The starting design is a 94-residue minibinder that lays a loop and its third and fourth helices against the protein component of bacterial ribonuclease P. All structures and binding outcomes described here are computed predictions, not measurements.

Target sequence: MVHGDIKKNKTIGRLKKRADFLRLNRTQTKWITPSFVLQVDKSASENKQNFGVTVTKKTAPKAVSRNRIKRRLRHLASQYLPEFGKDSCDYVFIGREAALELGFQQMAKDLKWALKRLECLADQS

Starting design: NDEDFNKYFSLLLSKLEPEEREIMLSRRERYREAFANAKMPFSEEDIAHAFSAILESIQFARRKGQRTGDTEQYLKEVRETVQLFLDEIEALAQ

In silico complex, binder last:
Amino acid sequence: MVHGDIKKNKTIGRLKKRADFLRLNRTQTKWITPSFVLQVDKSASENKQNFGVTVTKKTAPKAVSRNRIKRRLRHLASQYLPEFGKDSCDYVFIGREAALELGFQQMAKDLKWALKRLECLADQS
Amino acid sequence: NDEDFNKYFSLLLSKLEPEEREIMLSRRERYREAFANAKMPFSEEDIAHAFSAILESIQFARRKGQRTGDTEQYLKEVRETVQLFLDEIEALAQ
């Protein structure tokens, strides 16, 4: 929570089911950055946002590394998707190895750009 | 446009090792067409950002290869990431 006096907190949910990740994996709405690939499904329920994070063993063979990538991308998503992303979209971050070390400021810039290219950038007014 | 593409493609090449440069050059025309055919036009800033992202990914593979000493795996990873960026940009051009 950035500000304690925000009357309407935008809620972002989590994708939990493997079927949700498979659904996002079939989307053609995706964009690559150094730290992640962003997948979007624009047909999510009205006024809802959900996100998920996945990292394959090919990307990072060690579990500790995969968990670190996931943790960093979850933080990124939680901080910035409610502000940057359109409502009624579901998102999946497919982690890439550079997420282990790339700074959050750069990852946030990449996320905003990805959302712009995918036509999922929220109005900033 | 082609002028912005040429500018940033050349800038990227200047920062690459010879083997990395060969990999990028082999895909130059596909990259140029992908940017030119995009449904939403790529501004100069967008092109610069895309090539900066590609460079960061190549540099990450390079640093990893330097740590491991496995030159074949490093170049395989460079080819894979360069191709992944190209495929994604081409897909969004549709």
């Amino acid at each position: 929570m950035v500000h304690g006096d925000i009357k309407k907190n935008k809620t972002i949910g989590r994708l939990k089911k493997r079927a949700d990740f498979l659904r996002l994996n079939r989307t053609q709405t995706k964009w690559i950055t150094p730290s992640f690939v962003l997948q979007v499904d624009k047909s999510a329920s009205e006024n809802k946002q959900n996100f998920g994070v996945t990292v394959t063993k090919k990307t990072a063979p060690k579990a500790v590394s995969r968990n670190r990538i996931k943790r960093r991308l979850r933080h990124l998503a939680s901080q910035y998707l409610p502000e940057f992303g359109k409502d009624s979209c579901d998102y999946v971050f497919i982690g890439r190895e550079a997420a282990l070390e790339l700074g959050f400021q750069q990852m946030a810039k990449d996320l905003k750009w990805a959302l712009k290219r995918l036509e999922c950038l929220a109005d900033q007014s | 446009n082609d002028e912005d593409f040429n500018k940033y493609f050349s800038l990227l090449l200047s920062k690459l090792e010879p083997e990395e440069r060969e990999i990028m050059l082999s895909r130059r025309e596909r990259y140029r067409e992908a940017f030119a055919n995009a449904k939403m036009p790529f501004s100069e800033e967008d092109i610069a950002h895309a090539f900066s992202a590609i460079l960061e990914s190549i540099q990450f593979a390079r640093r990893k290869g330097q740590r491991t000493g496995d030159t074949e795996q490093y170049l395989k990873e460079v080819r894979e990431t360069v191709q992944l960026f190209l495929d994604e940009i081409e897909a969004l051009a549709q």

The binder's loop, M40 to F42, meets target R117. Helix 3 runs from target W113 past P34 to the acidic E97 and E101, while helix 4 covers the target strand bearing K30, W31 and I32. Each variant makes one substitution in the parent, meaning the best binder so far.

What does S57→N do in helix 3?

Result: The variant scores far below the parent. Serine only grazes target P34 and R96, and with asparagine the complex cannot be modelled confidently. There may be little room here for a larger side chain.

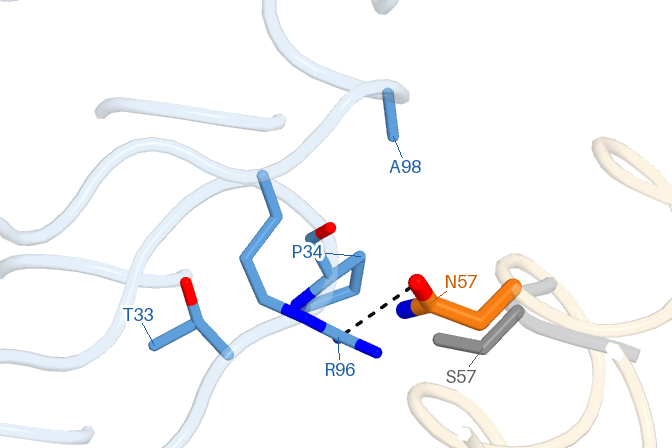
S57→N near target T33, P34, R96 and A98, with the old side chain gray, the new one orange and target residues blue. The close-ups each come from a single predicted structure, whose polar contacts are dashed; the discussion ignores those that don't recur across predictions.

How does L92→Y fare in helix 4?

Result: It scores far above the parent and is carried forward. Leucine rests against target W31 and L118. Tyrosine keeps the W31 contact and adds a hydrogen bond to the target's K30 backbone, so pairing a ring with a polar tip plausibly helps. Among the shifts in helix 3, binder R67 gains a salt bridge to target E101.

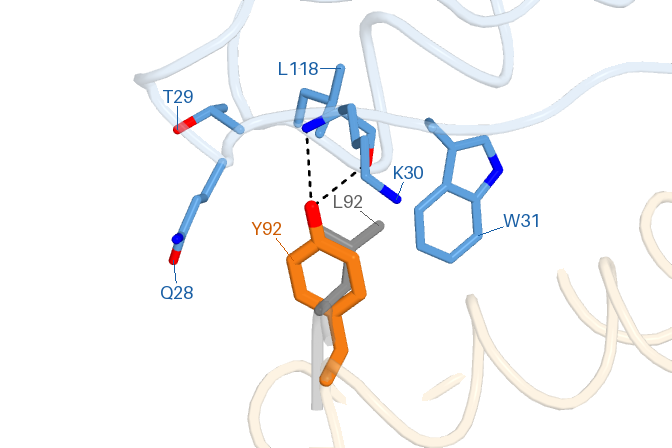
L92→Y beside target Q28, T29, K30, W31 and L118.

What follows from F60→L in helix 3?

Result: This variant falls far below the parent. Phenylalanine spreads across target E97, A98 and E101, whereas leucine reaches only A98. The broad ring probably covers the carbon portions of the glutamates in a way that leucine cannot.

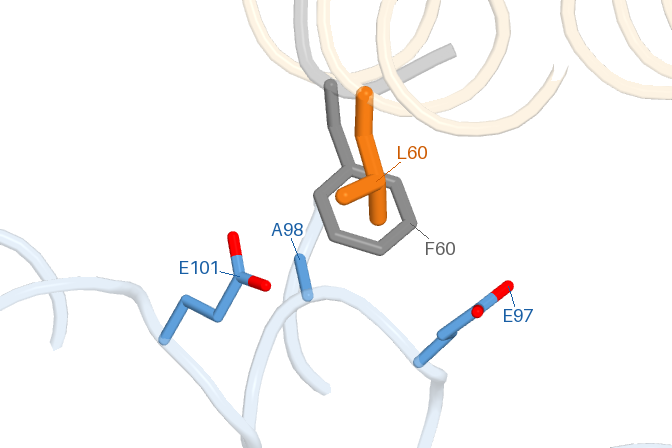
F60→L with target E97, A98 and E101.

Back in helix 4, what about Y92→W?

Result: Tryptophan scores far below the parent's tyrosine. It retains both the hydrogen bond to the target's K30 backbone and the W31 contact, and also touches L118. Binder E56 loses touch with target L102, but the contacts do not readily explain so large a drop.

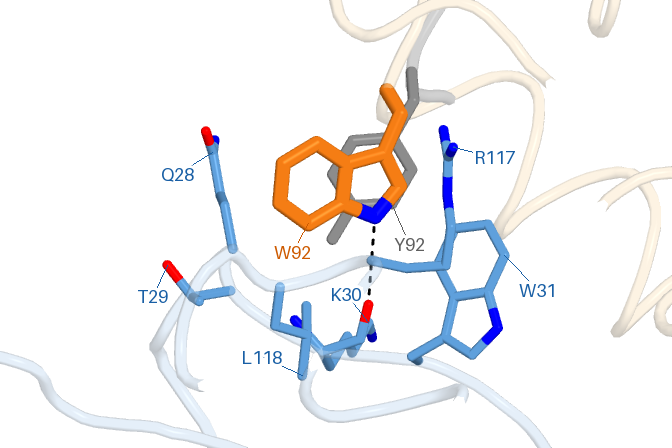
Y92→W among target Q28 to W31, R117 and L118.

What happens when E56→R reverses a charge in helix 3?

Result: The variant scores above the parent and replaces it. Glutamate lies against target P34 and L102, and in the starting design it sits near the similarly charged D110. Arginine keeps P34, trades L102 for Q106 and forms a salt bridge with D110. Complementing that acidic residue is the likely benefit.

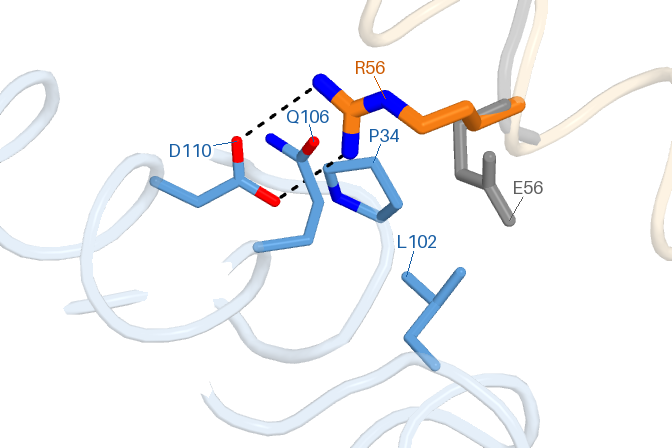
E56→R with target P34, L102, Q106 and D110.

How does the design respond to T81→R in helix 4?

Result: It lands far below the parent. Threonine makes only light contact with target R96. Arginine brings its own positive charge close to that residue, which suggests repulsion as the cause.

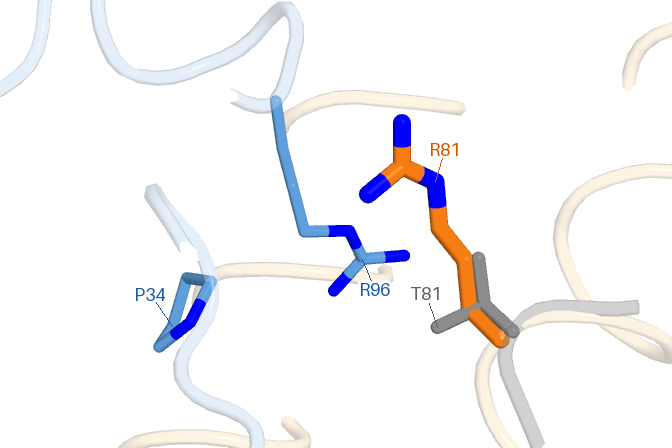
T81→R near target P34 and R96.

One helical turn along, what does L84→Y do?

Result: It scores below the parent. Leucine sits against target I32, and tyrosine reaches both I32 and V37, while binder E88 loses its contact with target W31. The ring may be too bulky to fit without disturbing its neighbours.

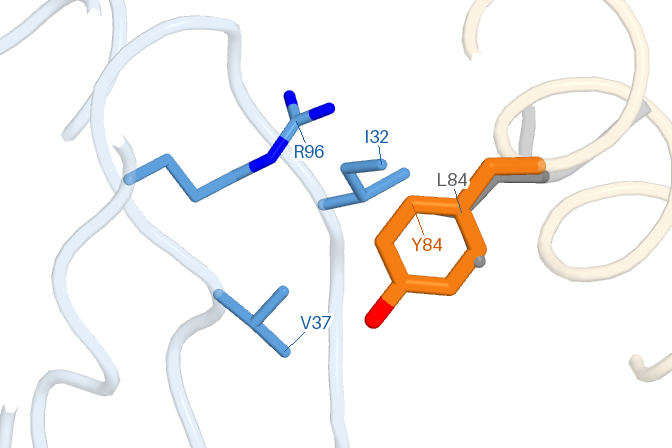
L84→Y with target I32, V37 and R96.

In the loop, what is the effect of F42→M?

Result: The variant scores about level with the parent, which is retained. Phenylalanine touches target W31 and R117, and methionine keeps only R117. A flexible nonpolar side chain seems able to stand in for the ring.

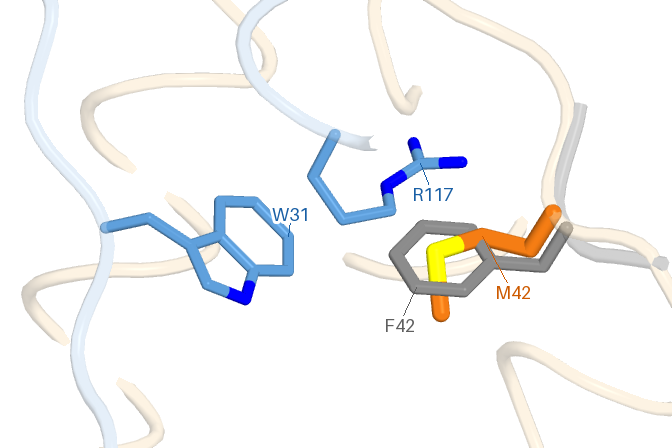
F42→M beside target W31 and R117.

What about M40→E in the same loop?

Result: This one scores far below the parent. Methionine lies along target R117 and E119, with a backbone hydrogen bond to R117. Glutamate gives up these contacts and puts a negative charge near E119, and the backbone bond from binder P41 to target R117 also disappears. Repulsion probably displaces the loop.

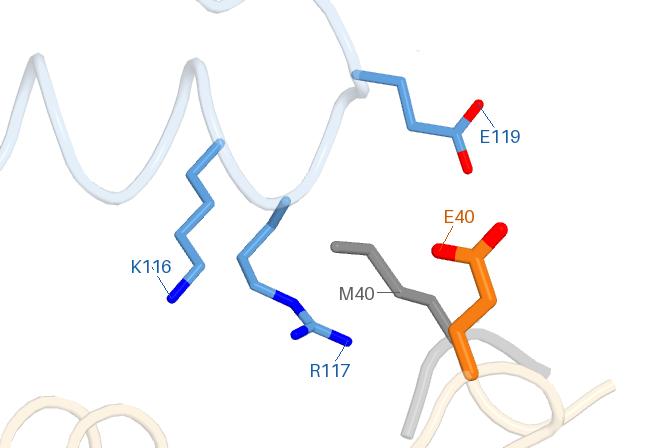
M40→E near target K116, R117 and E119.

How does F42→D compare with the parent?

Result: It scores below. The ring's contacts with target W31 and R117 vanish, and aspartate finds no lasting partner. Binder M40 and P41 also lose their backbone bonds to R117. Since methionine is tolerated here, nonpolar bulk appears to be what keeps the loop seated.

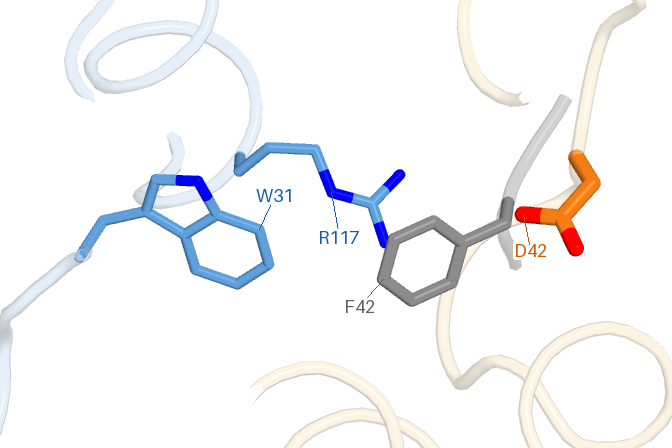
F42→D beside target W31 and R117.

What happens when D46→G removes a side chain from helix 3?

Result: The outcome is essentially unchanged, and the parent stays. Aspartate forms salt bridges with target K116 and R117, while glycine merely brushes W113. Those bridges may contribute little, or new contacts, such as binder E45 against target W113, may compensate.

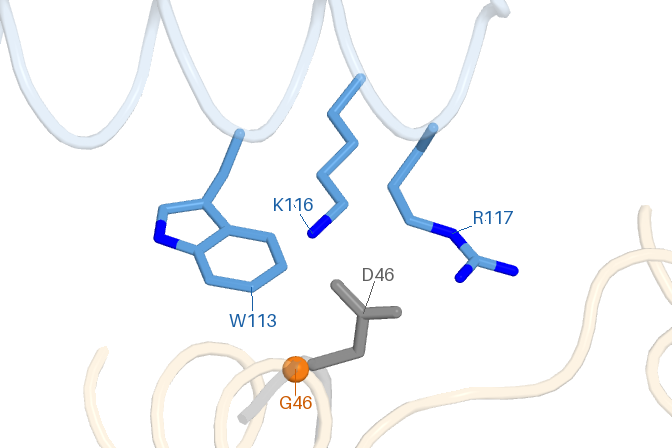
D46→G with target W113, K116 and R117.

Further along helix 3, how does A53→L fare?

Result: Leucine puts the variant far below the parent. Alanine touches just target P34, and leucine extends to D110 and W113 as well. However, binder E88 loses its packing and salt bridge with target K30. The added bulk may shift how the binder sits, at a cost to helix 4.

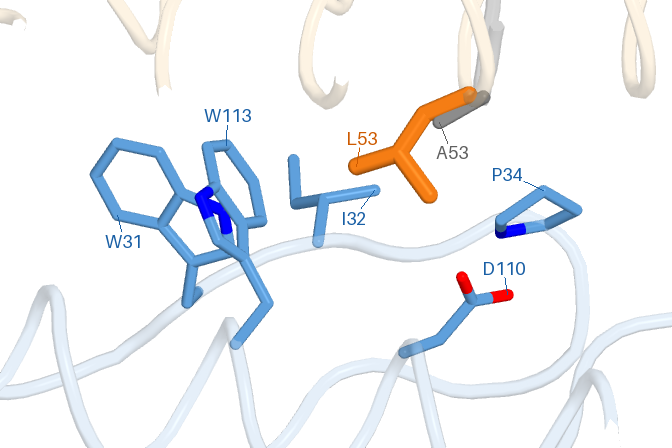
A53→L among target W31, I32, P34, D110 and W113.

What does F60→R do opposite the target's glutamates?

Result: It scores far below the parent. Arginine forms salt bridges with target E97 and E101 and a hydrogen bond to the E97 backbone. Yet the ring's packing against E101 is gone, as is the bridge from binder R63 to that residue. Taken with the leucine variant, this suggests that the flat aromatic surface matters more here than charge pairing.

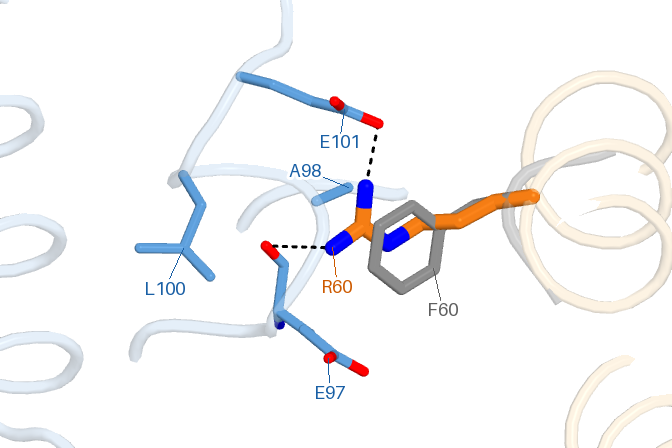
F60→R with target E97, A98, L100 and E101.

Returning to helix 4, what comes of L84→F?

Result: The variant comes in far below the parent. Both side chains rest on target I32, so the contacts offer no explanation. With tyrosine also scoring below leucine, the position seems to prefer a branched aliphatic shape to a ring.

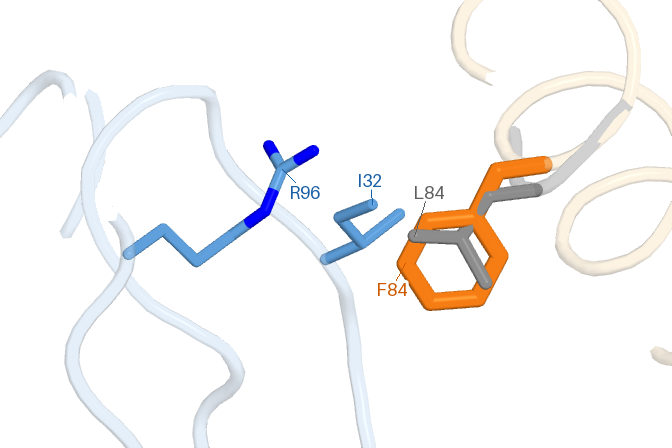
L84→F near target I32 and R96.

One turn further, what comes of E88→F?

Result: It scores above the parent and is kept. Glutamate lies across target K30, W31 and I32 and forms a salt bridge with K30. Phenylalanine gives up the bridge but covers the same residues and reaches V37. This largely nonpolar face of the target probably suits a ring better than a carboxylate.

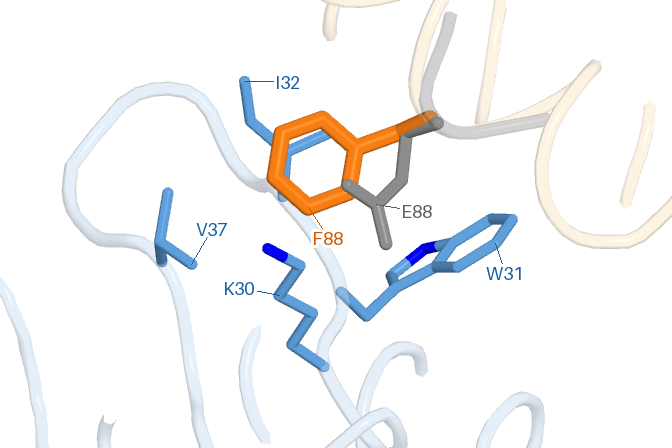
E88→F with target K30, W31, I32 and V37.

And how does nearby F85→L fare?

Result: This variant scores below the parent. Phenylalanine spans target I32, T33 and P34, but leucine retains only I32. The reduced coverage is the likely cost.

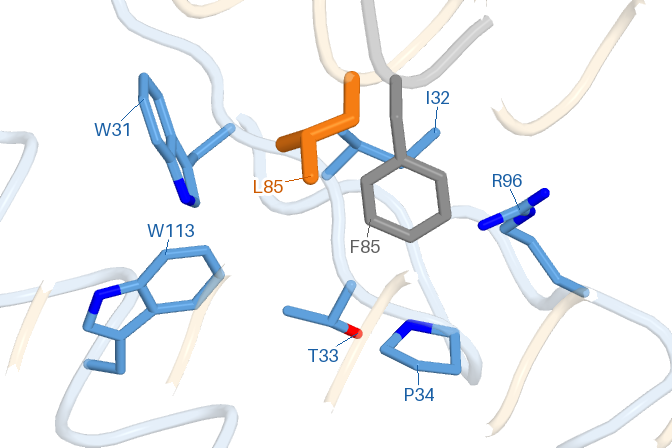
F85→L among target W31 to P34, R96 and W113.

The best design overall carries L92→Y, E56→R and E88→F. It scores far above the starting design, and its interface is predicted with confidence.

Final design: NDEDFNKYFSLLLSKLEPEEREIMLSRRERYREAFANAKMPFSEEDIAHAFSAILRSIQFARRKGQRTGDTEQYLKEVRETVQLFLDFIEAYAQ

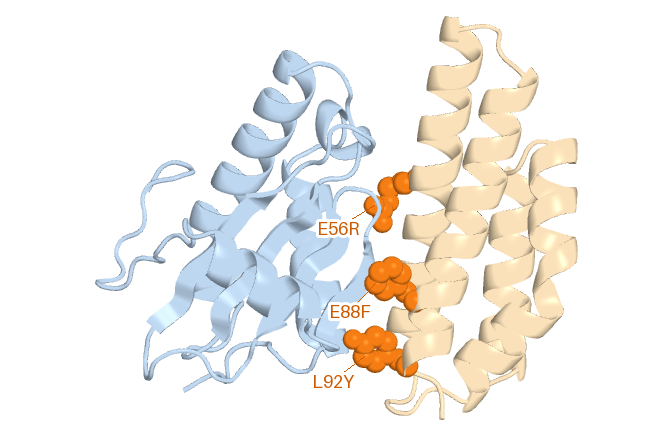
The final complex, with the target pale blue, the binder pale orange and the side chains that differ from the start as orange spheres.

Along the target's K30 to P34 stretch, the predictions favor a largely nonpolar helix 4: leucine at binder position 84, phenylalanine at 85 and 88, and tyrosine at 92, where it can hydrogen bond to the target backbone. On helix 3, they favor the small A53 and S57 near target P34, arginine at 56 facing target D110, and phenylalanine at 60 across target E97, A98 and E101. Binder R63, K64 and R67 pair with those glutamates in the model, though no variant tests them. The loop is predicted to do best with methionine at 40 and phenylalanine or methionine at 42, its backbone bonded to target R117, while the salt bridges of binder D46 appear dispensable.

The predictions disfavor acidic side chains at binder positions 40 and 42, arginine at 81 beside target R96, added bulk at 53 and 57, rings at 84, tryptophan at 92, and loss of the rings at 60 and 85. Extra contacts alone are a poor guide on this target, where a side chain's shape and charge seem to matter more than how much it touches.